# Nanobody design against a BppU N-terminal domain-containing protein

Target, a BppU N-terminal domain-containing protein: MTARNQNFVMYAGDTVEIEVPVANTDLTGVTIKWAMKRSVKGDNTLYRETPSGIEITDAAAGIFMIKLESIDTKDLIGSFYHEAELMDAIGNVSTIMTGTITIKPSGV

Starting nanobody (VHH): QVQLVESGGGLVQAGGSLRLSCVVSGSDIDNKVVGWYRQAPGKQRELVAAIMQGDWKIYVDSVKGRFTISKDNAKKTVYLQMNSLKPEDTADYFCNLYLDENGDESVWGQGTQVTVSS

The two are predicted to dock like this:
């Protein structure tokens, strides 16, 4: 099941950790991929996947973390589409969430 | 009219803890982005943590592992638990509620001062 409208706001250039709960899901043995794009059908502006840039911090609780460094977003402003995929241990792939990220200017 | 009221600030020694509260009136917070920001004297206001739709949480790197944001939708309250406080955490702390999903309109509280002594 896809969690839609997972929207959030961040400031350009902040080094941030985004903690994401996946309801009712054990993340043991899964692969997670995440992408941020200007539009649904566009090229990736940012991309992350386990274990590089995405850490499953509590598999039993369904929690993973996305790390964004300052360099990743410091020159970005505006609205972006984002989505995440889960591939389970036997190879089934599903989109687990979609939404909008708004990046606001930091003033520096 | 939407209003935000912060409380829980004060003077604390380094290594100590404080819990800030932000009570929202005039709106629910279920599907809203509520964030904690801070401003030290002579500096620009900066994000500390935010809790978002779907209970996503964002933290700036300097507070990750020390601060925890949470909310109680029934009480229309957002909390910031601050542990292992450092003198550089000294600032006025403000909560902010985004009124729209793109973050173009928001409401600020009046702030609560946190002072961490060495």
């Amino acid at each position: 099941m896809t969690a839609r409208n997972q929207n959030f706001v961040m400031y350009a250039g902040d080094t941030v950790e985004i903690e994401v709960p996946v309801a009712n899901t054990d993340l043991t043995g899964v692969t997670i991929k995440w992408a941020m794009k200007r539009s649904v059908k566009g090229d990736n502006t940012l991309y992350r996947e386990t274990p590089s840039g995405i850490e499953i911090t509590d598999a039993a609780a369904g929690i993973f973390m996305i790390k964004l460094e300052s360099i990743d977003t410091k020159d970005l402003i505006g609205s972006f589409y984002h989505e995440a995929e889960l591939m389970d241990a036997i190879g089934n792939v599903s989109t687990i969430m979609t939404g909008t990220i708004t990046i606001k200017p930091s003033g520096v | 009219q939407v209003q935000l009221v912060e409380s829980g600030g004060g003077l604390v020694q380094a290594g100590g803890s404080l819990r800030l509260s932000c009570v929202v009136s005039g709106s629910d917070i279920d599907n809203k982005v509520v964030g904690w920001y801070r401003q030290a004297p002579g500096k620009q206001r900066e994000l500390v943590a935010a809790i978002m739709q779907g209970d996503w949480k964002i933290y700036v790197d300097s507070v990750k592992g020390r601060f925890t944001i949470s909310k109680d939708n029934a009480k229309k309250t957002v909390y910031l638990q601050m542990n292992s406080l450092k003198p550089e955490d000294t600032a006025d702390y403000f909560c902010n509620l985004y009124l729209d999903e793109n973050g173009d309109e928001s409401v600020w509280g009046q702030g609560t001062q946190v002072t961490v002594s060495s």

The site consists mostly of β-strands. Nanobody K57, Y59 and D61 form backbone hydrogen bonds with target E19, E17 and T15, while CDR2 side chains cover a hydrophobic patch that includes target F8, V16, I18 and V20. CDR3 reaches target V9 and K104. Numbering is sequential along each chain and follows no antibody scheme.

All structures and binding effects described here are computed, and none is measured. Each round applies its swaps to the template, meaning the best design so far. Swaps are always in the nanobody.

## CDR2 and the hydrophobic patch

Round 1. When W56->Y and G103->R are introduced, the predicted complex is far weaker. In the template, W56 hydrogen-bonds to target Q6 and lies against F8, I18, V20, H82 and M97, while the backbone of G103 in CDR3 bonds to target K104. The variant cannot be placed reliably on the target, so contacts do not show which swap is responsible.

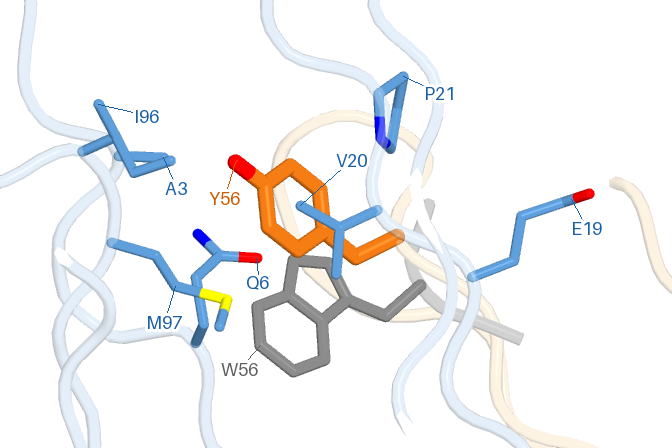
W56->Y near target Q6, V20 and M97, with the old side chain gray, the new one orange and target residues blue. Throughout, dashed lines are the polar contacts of just the one model drawn; a bond that most other predictions lack is treated as absent in the text.

Round 2. The swaps M52->R and I58->V are predicted to destabilize the complex severely. M52 rests on target F8, and I58 on target V16 and I18. No dependable binding geometry emerges for the variant. Placing a charge beside this nonpolar patch while trimming a side chain that covers it is a plausible cause.

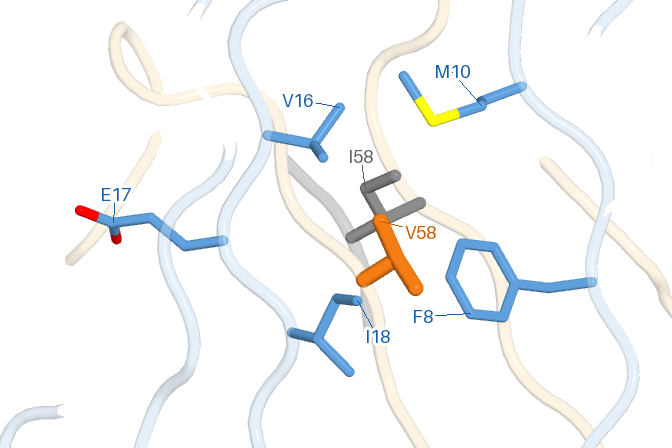
I58->V beside target F8, V16 and I18.

## The paired strand and its neighbors

Round 3. When Y59->W and Y98->F are modeled, the complex is essentially unaffected. W59 keeps the backbone bond to target E17 and adds contact with E19. In CDR3, F98 meets target V9 as tyrosine does, which suggests that the hydroxyl matters little here. Neither swap is carried forward.

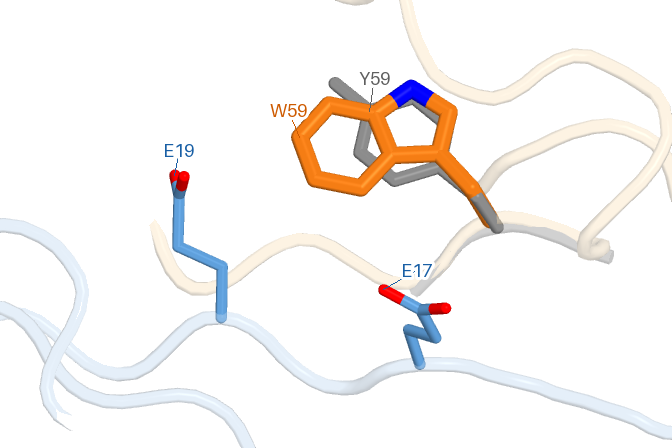
Y59->W beside target E17 and E19.

Round 4. With D55->W and Y59->F, the predicted complex is weaker. D55 only grazes target E19 and P21, whereas W55 settles against P21. F59 preserves the backbone bond to target E17. These contacts do not explain the loss.

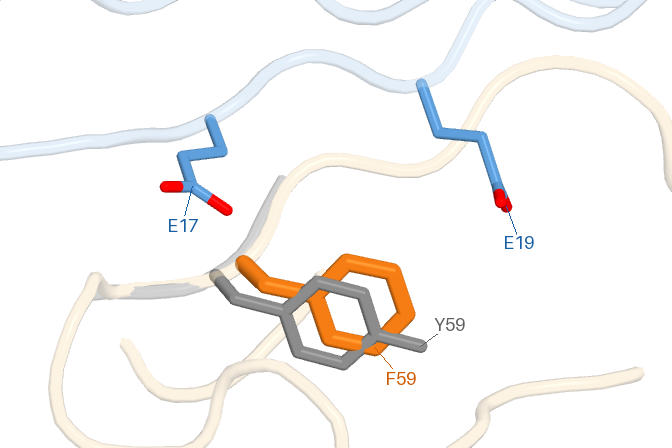
Y59->F beside target E17 and E19.

Round 5. The computed outcome of D55->N and Y59->D is strong destabilization, and the variant's position on the target is uncertain. Although Y59 bonds through its backbone, aspartate there would bring a negative charge near target E17 and E19, so repulsion may contribute. The starting design remains the template.

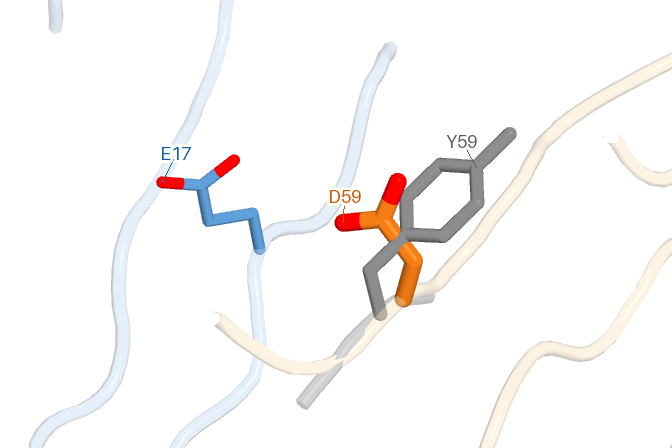
Y59->D beside target E17.

## The loops around target Q6 to V9

Round 6. When V33->L and W56->V are modeled, the complex is greatly stabilized. V33 in CDR1 has no consistent target contact, but the longer L33 reaches target F8 and V9. V56 stays against target Q6 and V20, giving up tryptophan's hydrogen bond and wider reach. Elsewhere, nanobody Q53 gains a hydrogen bond to the backbone of target R4, and nanobody E101 meets target N7.

Leucine may fill a hydrophobic gap while the smaller valine lets CDR2 settle differently, though their contributions are not separated. This design becomes the template.

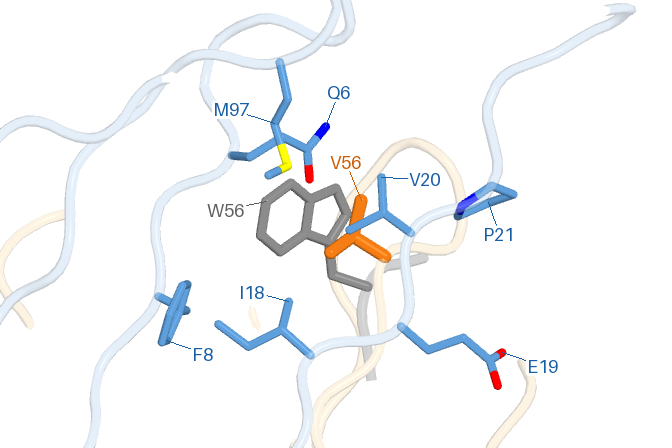
W56->V among target Q6, F8, I18 and V20.

Round 7. When D55->Y and N102->A are introduced, predicted binding is weaker. Both positions make only marginal contact before and after, 55 near target P21 and 102 near target T102. The cost may be indirect: nanobody Q53 trades its bonds to the backbone of target R4 and N5 for a bond to Q6, and framework Q44 loses its bond to target G107.

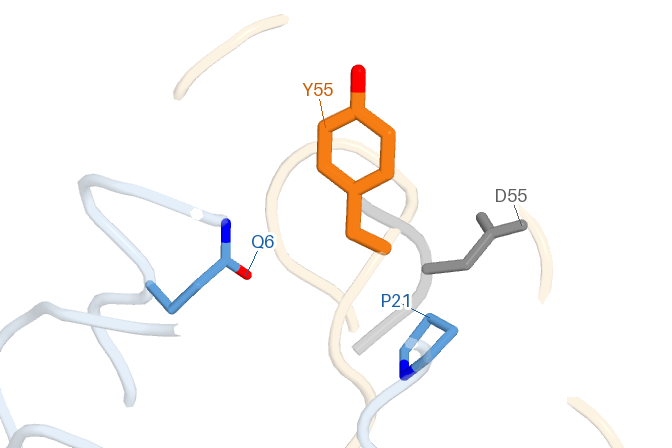
D55->Y near target Q6 and P21.

Round 8. Together, L33->A and E101->K are predicted to destabilize the complex. Alanine falls short of target F8 and V9 and merely brushes N7. K101 still lies against target N7 but lacks the hydrogen bond that glutamate makes. Nanobody Q53 also releases target R4 and N5. Either swap could account for the decline.

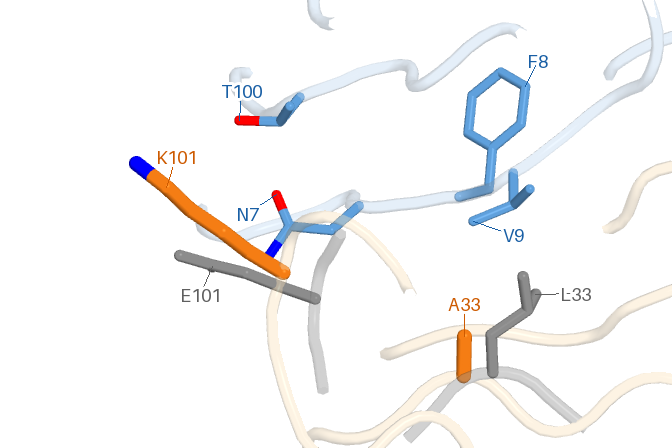
L33->A and E101->K around target N7, F8 and V9.

Round 9. When L33->I and Y98->D are modeled, the complex is sharply destabilized. I33 loses leucine's fit against target F8 and V9, D98 retains little of tyrosine's contact with V9, and nanobody Q53 again loses its bonds to target R4 and N5. Isoleucine branches closer to the backbone and may be the wrong shape, while a short, charged aspartate is probably a poor partner for valine.

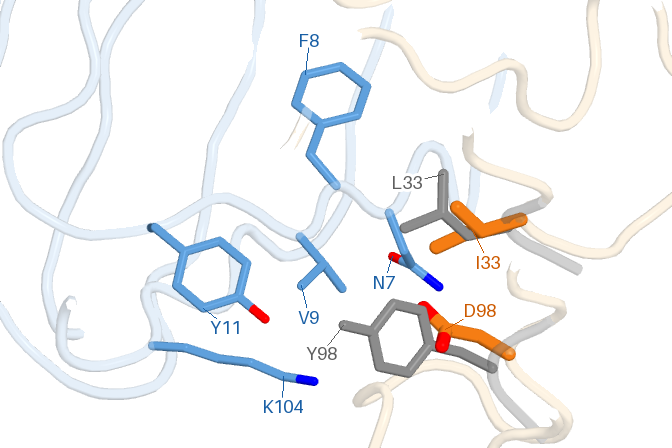
L33->I and Y98->D around target N7, F8, V9 and Y11.

## The CDR2 tip and the target's N-terminal segment

Round 10. With Q53->R and Y59->F, the predicted complex is about as tight as before. R53 keeps its backbone bond to target Q6 and lies along N5 and Q6, which may offset the loss of glutamine's bonds to R4 and N5. F59 still pairs with target E17. This tolerance hints that D55->W is the costlier swap in round 4, although the template differs. The round 6 design stays in place.

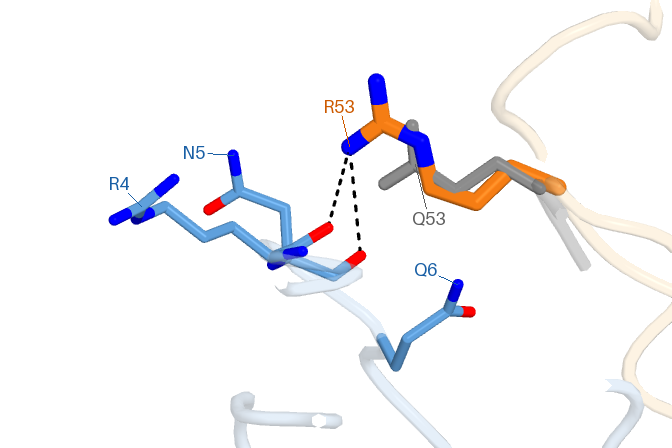
Q53->R beside target R4, N5 and Q6.

Round 11. The computed outcome of M52->A and G54->L is a more stable complex. M52 contacts target Q6, N7 and F8, of which alanine retains F8. G54 only skims target Q6 and P21, whereas L54 reaches target A3. The new nonpolar contact may outweigh what methionine supplies, or a smaller residue 52 may give the loop room. Both swaps join the template.

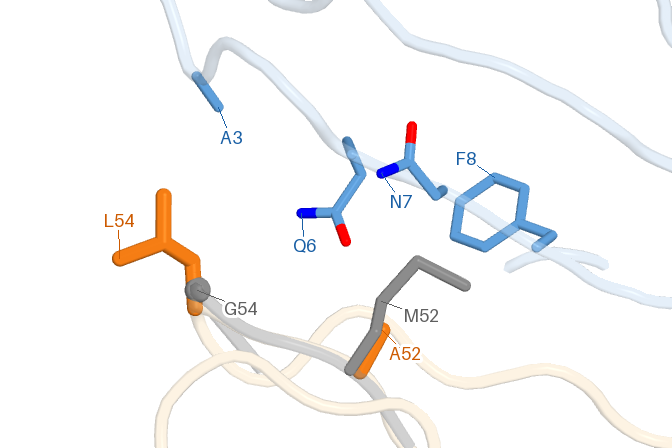
M52->A and G54->L near target A3, Q6, N7 and F8.

## CDR3 and the flanks of CDR2

Round 12. When Y98->F and G103->Y are modeled, the complex is greatly destabilized. F98 keeps target V9 and adds K104, while Y103 retains the backbone bond to target K104, touches V9 and hydrogen-bonds to N7. However, nanobody A52 loses target F8, and nanobody E101 loses target N7. Since F98 is tolerated in round 3, the likelier cause is that a bulky ring replacing glycine disturbs neighboring contacts.

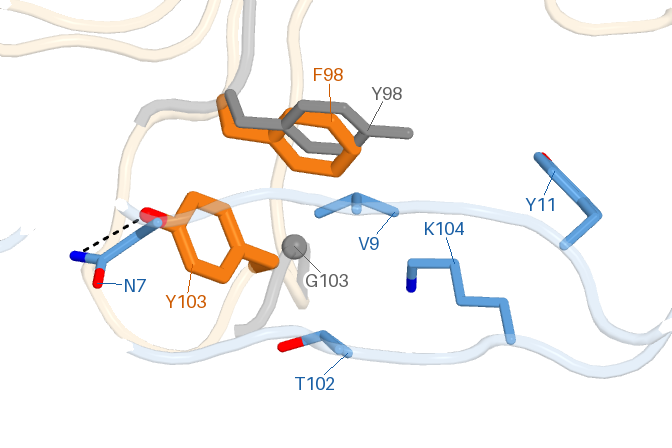
Y98->F and G103->Y around target N7, V9 and K104.

Round 13. When Q53->S and D55->N are introduced, the predicted complex is weaker. The shorter serine hydrogen-bonds to target Q6 but no longer reaches the backbone of R4 and N5. N55, like aspartate, has only faint contact with target E19 and P21. The lost bonds are the visible change, but removing the charge at 55 may also matter.

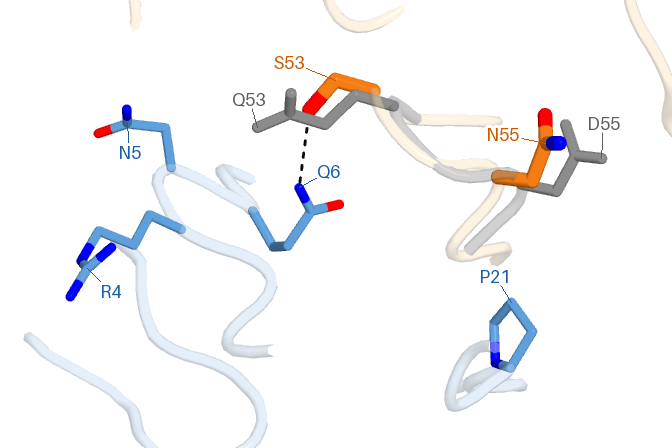
Q53->S and D55->N near target R4, N5, Q6 and P21.

Round 14. The swaps I58->L and E101->P are predicted to leave the complex about as stable. L58 covers target F8, V16 and I18 as isoleucine does, and P101 stays against target N7. Framework Y37 and L47 gain contact with target Y11 without a clear net benefit, so the template is unchanged.

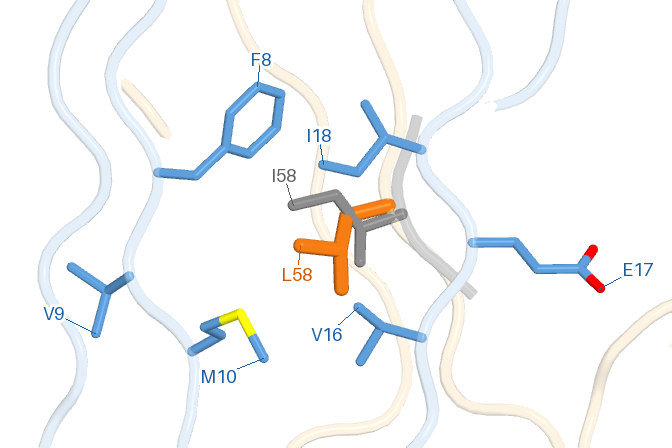
I58->L beside target F8, V16 and I18.

Round 15. When D55->T and Y98->Q are modeled, the complex is strongly destabilized. T55 makes closer contact with target P21, but Q98 largely loses target V9, and nanobody Q53 loses its bonds to target N5 and Q6. As in round 9, a polar replacement for the ring at 98 accompanies a large loss, suggesting that target V9 favors an aromatic neighbor.

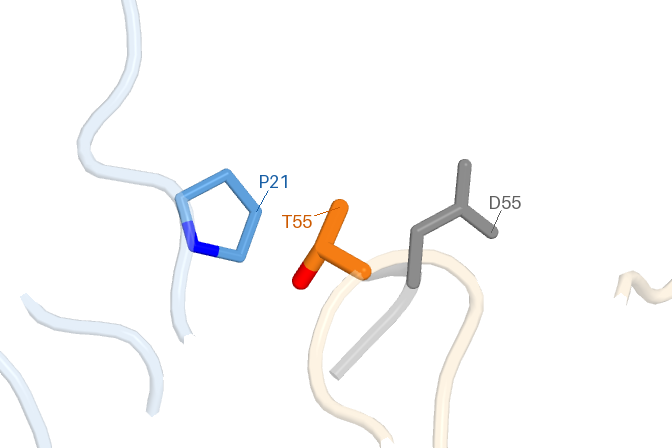
D55->T beside target P21.

Round 16. With Q53->S and I58->L, predicted binding is little different, and neither swap is kept. S53 again exchanges the bonds to target R4 and N5 for a bond to Q6. L58 preserves the hydrophobic contacts, and nanobody Y37 and L47 again engage target Y11. Comparison with round 13 suggests either that D55->N causes the loss there or that L58 compensates for serine here.

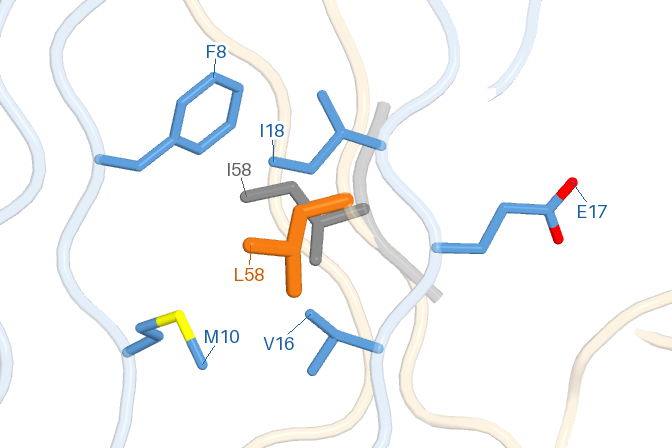
I58->L among target F8, M10, V16 and I18.

## What the target wants from a binder

The best design comes from round 11 and carries V33->L, M52->A, G54->L and W56->V. Its interface is modeled with confidence, and its predicted binding is far better than that of the starting nanobody.

Final sequence: QVQLVESGGGLVQAGGSLRLSCVVSGSDIDNKLVGWYRQAPGKQRELVAAIAQLDVKIYVDSVKGRFTISKDNAKKTVYLQMNSLKPEDTADYFCNLYLDENGDESVWGQGTQVTVSS

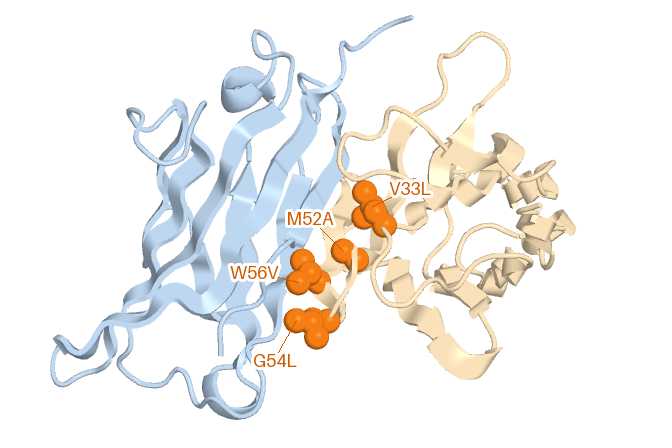
The whole final complex, with the target pale blue, the nanobody pale orange and side chains that differ from the start as orange spheres.

The predictions favor a binder that pairs its backbone with target T15, E17 and E19 and covers the adjacent nonpolar surface with well-fitting side chains. Along that pairing, nanobody position 59 accepts tyrosine, phenylalanine or tryptophan, and nanobody D61 and K64 form salt bridges with target K67 and E17.

Over target F8 and V9, the favored nanobody residues are leucine at 33 and an aromatic ring at 98. In CDR2, they are a compact valine at 56, isoleucine or leucine at 58, and alanine at 52 combined with leucine at 54. Nanobody Q53 ties the loop to the backbone of target R4 and N5, although arginine or serine is tolerated in some combinations.

The predictions disfavor designs with alanine or isoleucine at nanobody position 33, arginine at 52, aspartate at 59, aspartate or glutamine at 98, or a large residue in place of G103. Every design that replaces D55 also fares worse, despite that residue's slight contact. Because all swaps come in pairs, these single-position preferences remain inferences. Overall, the fit of the loops as a whole appears to matter more than extra contact at any one position.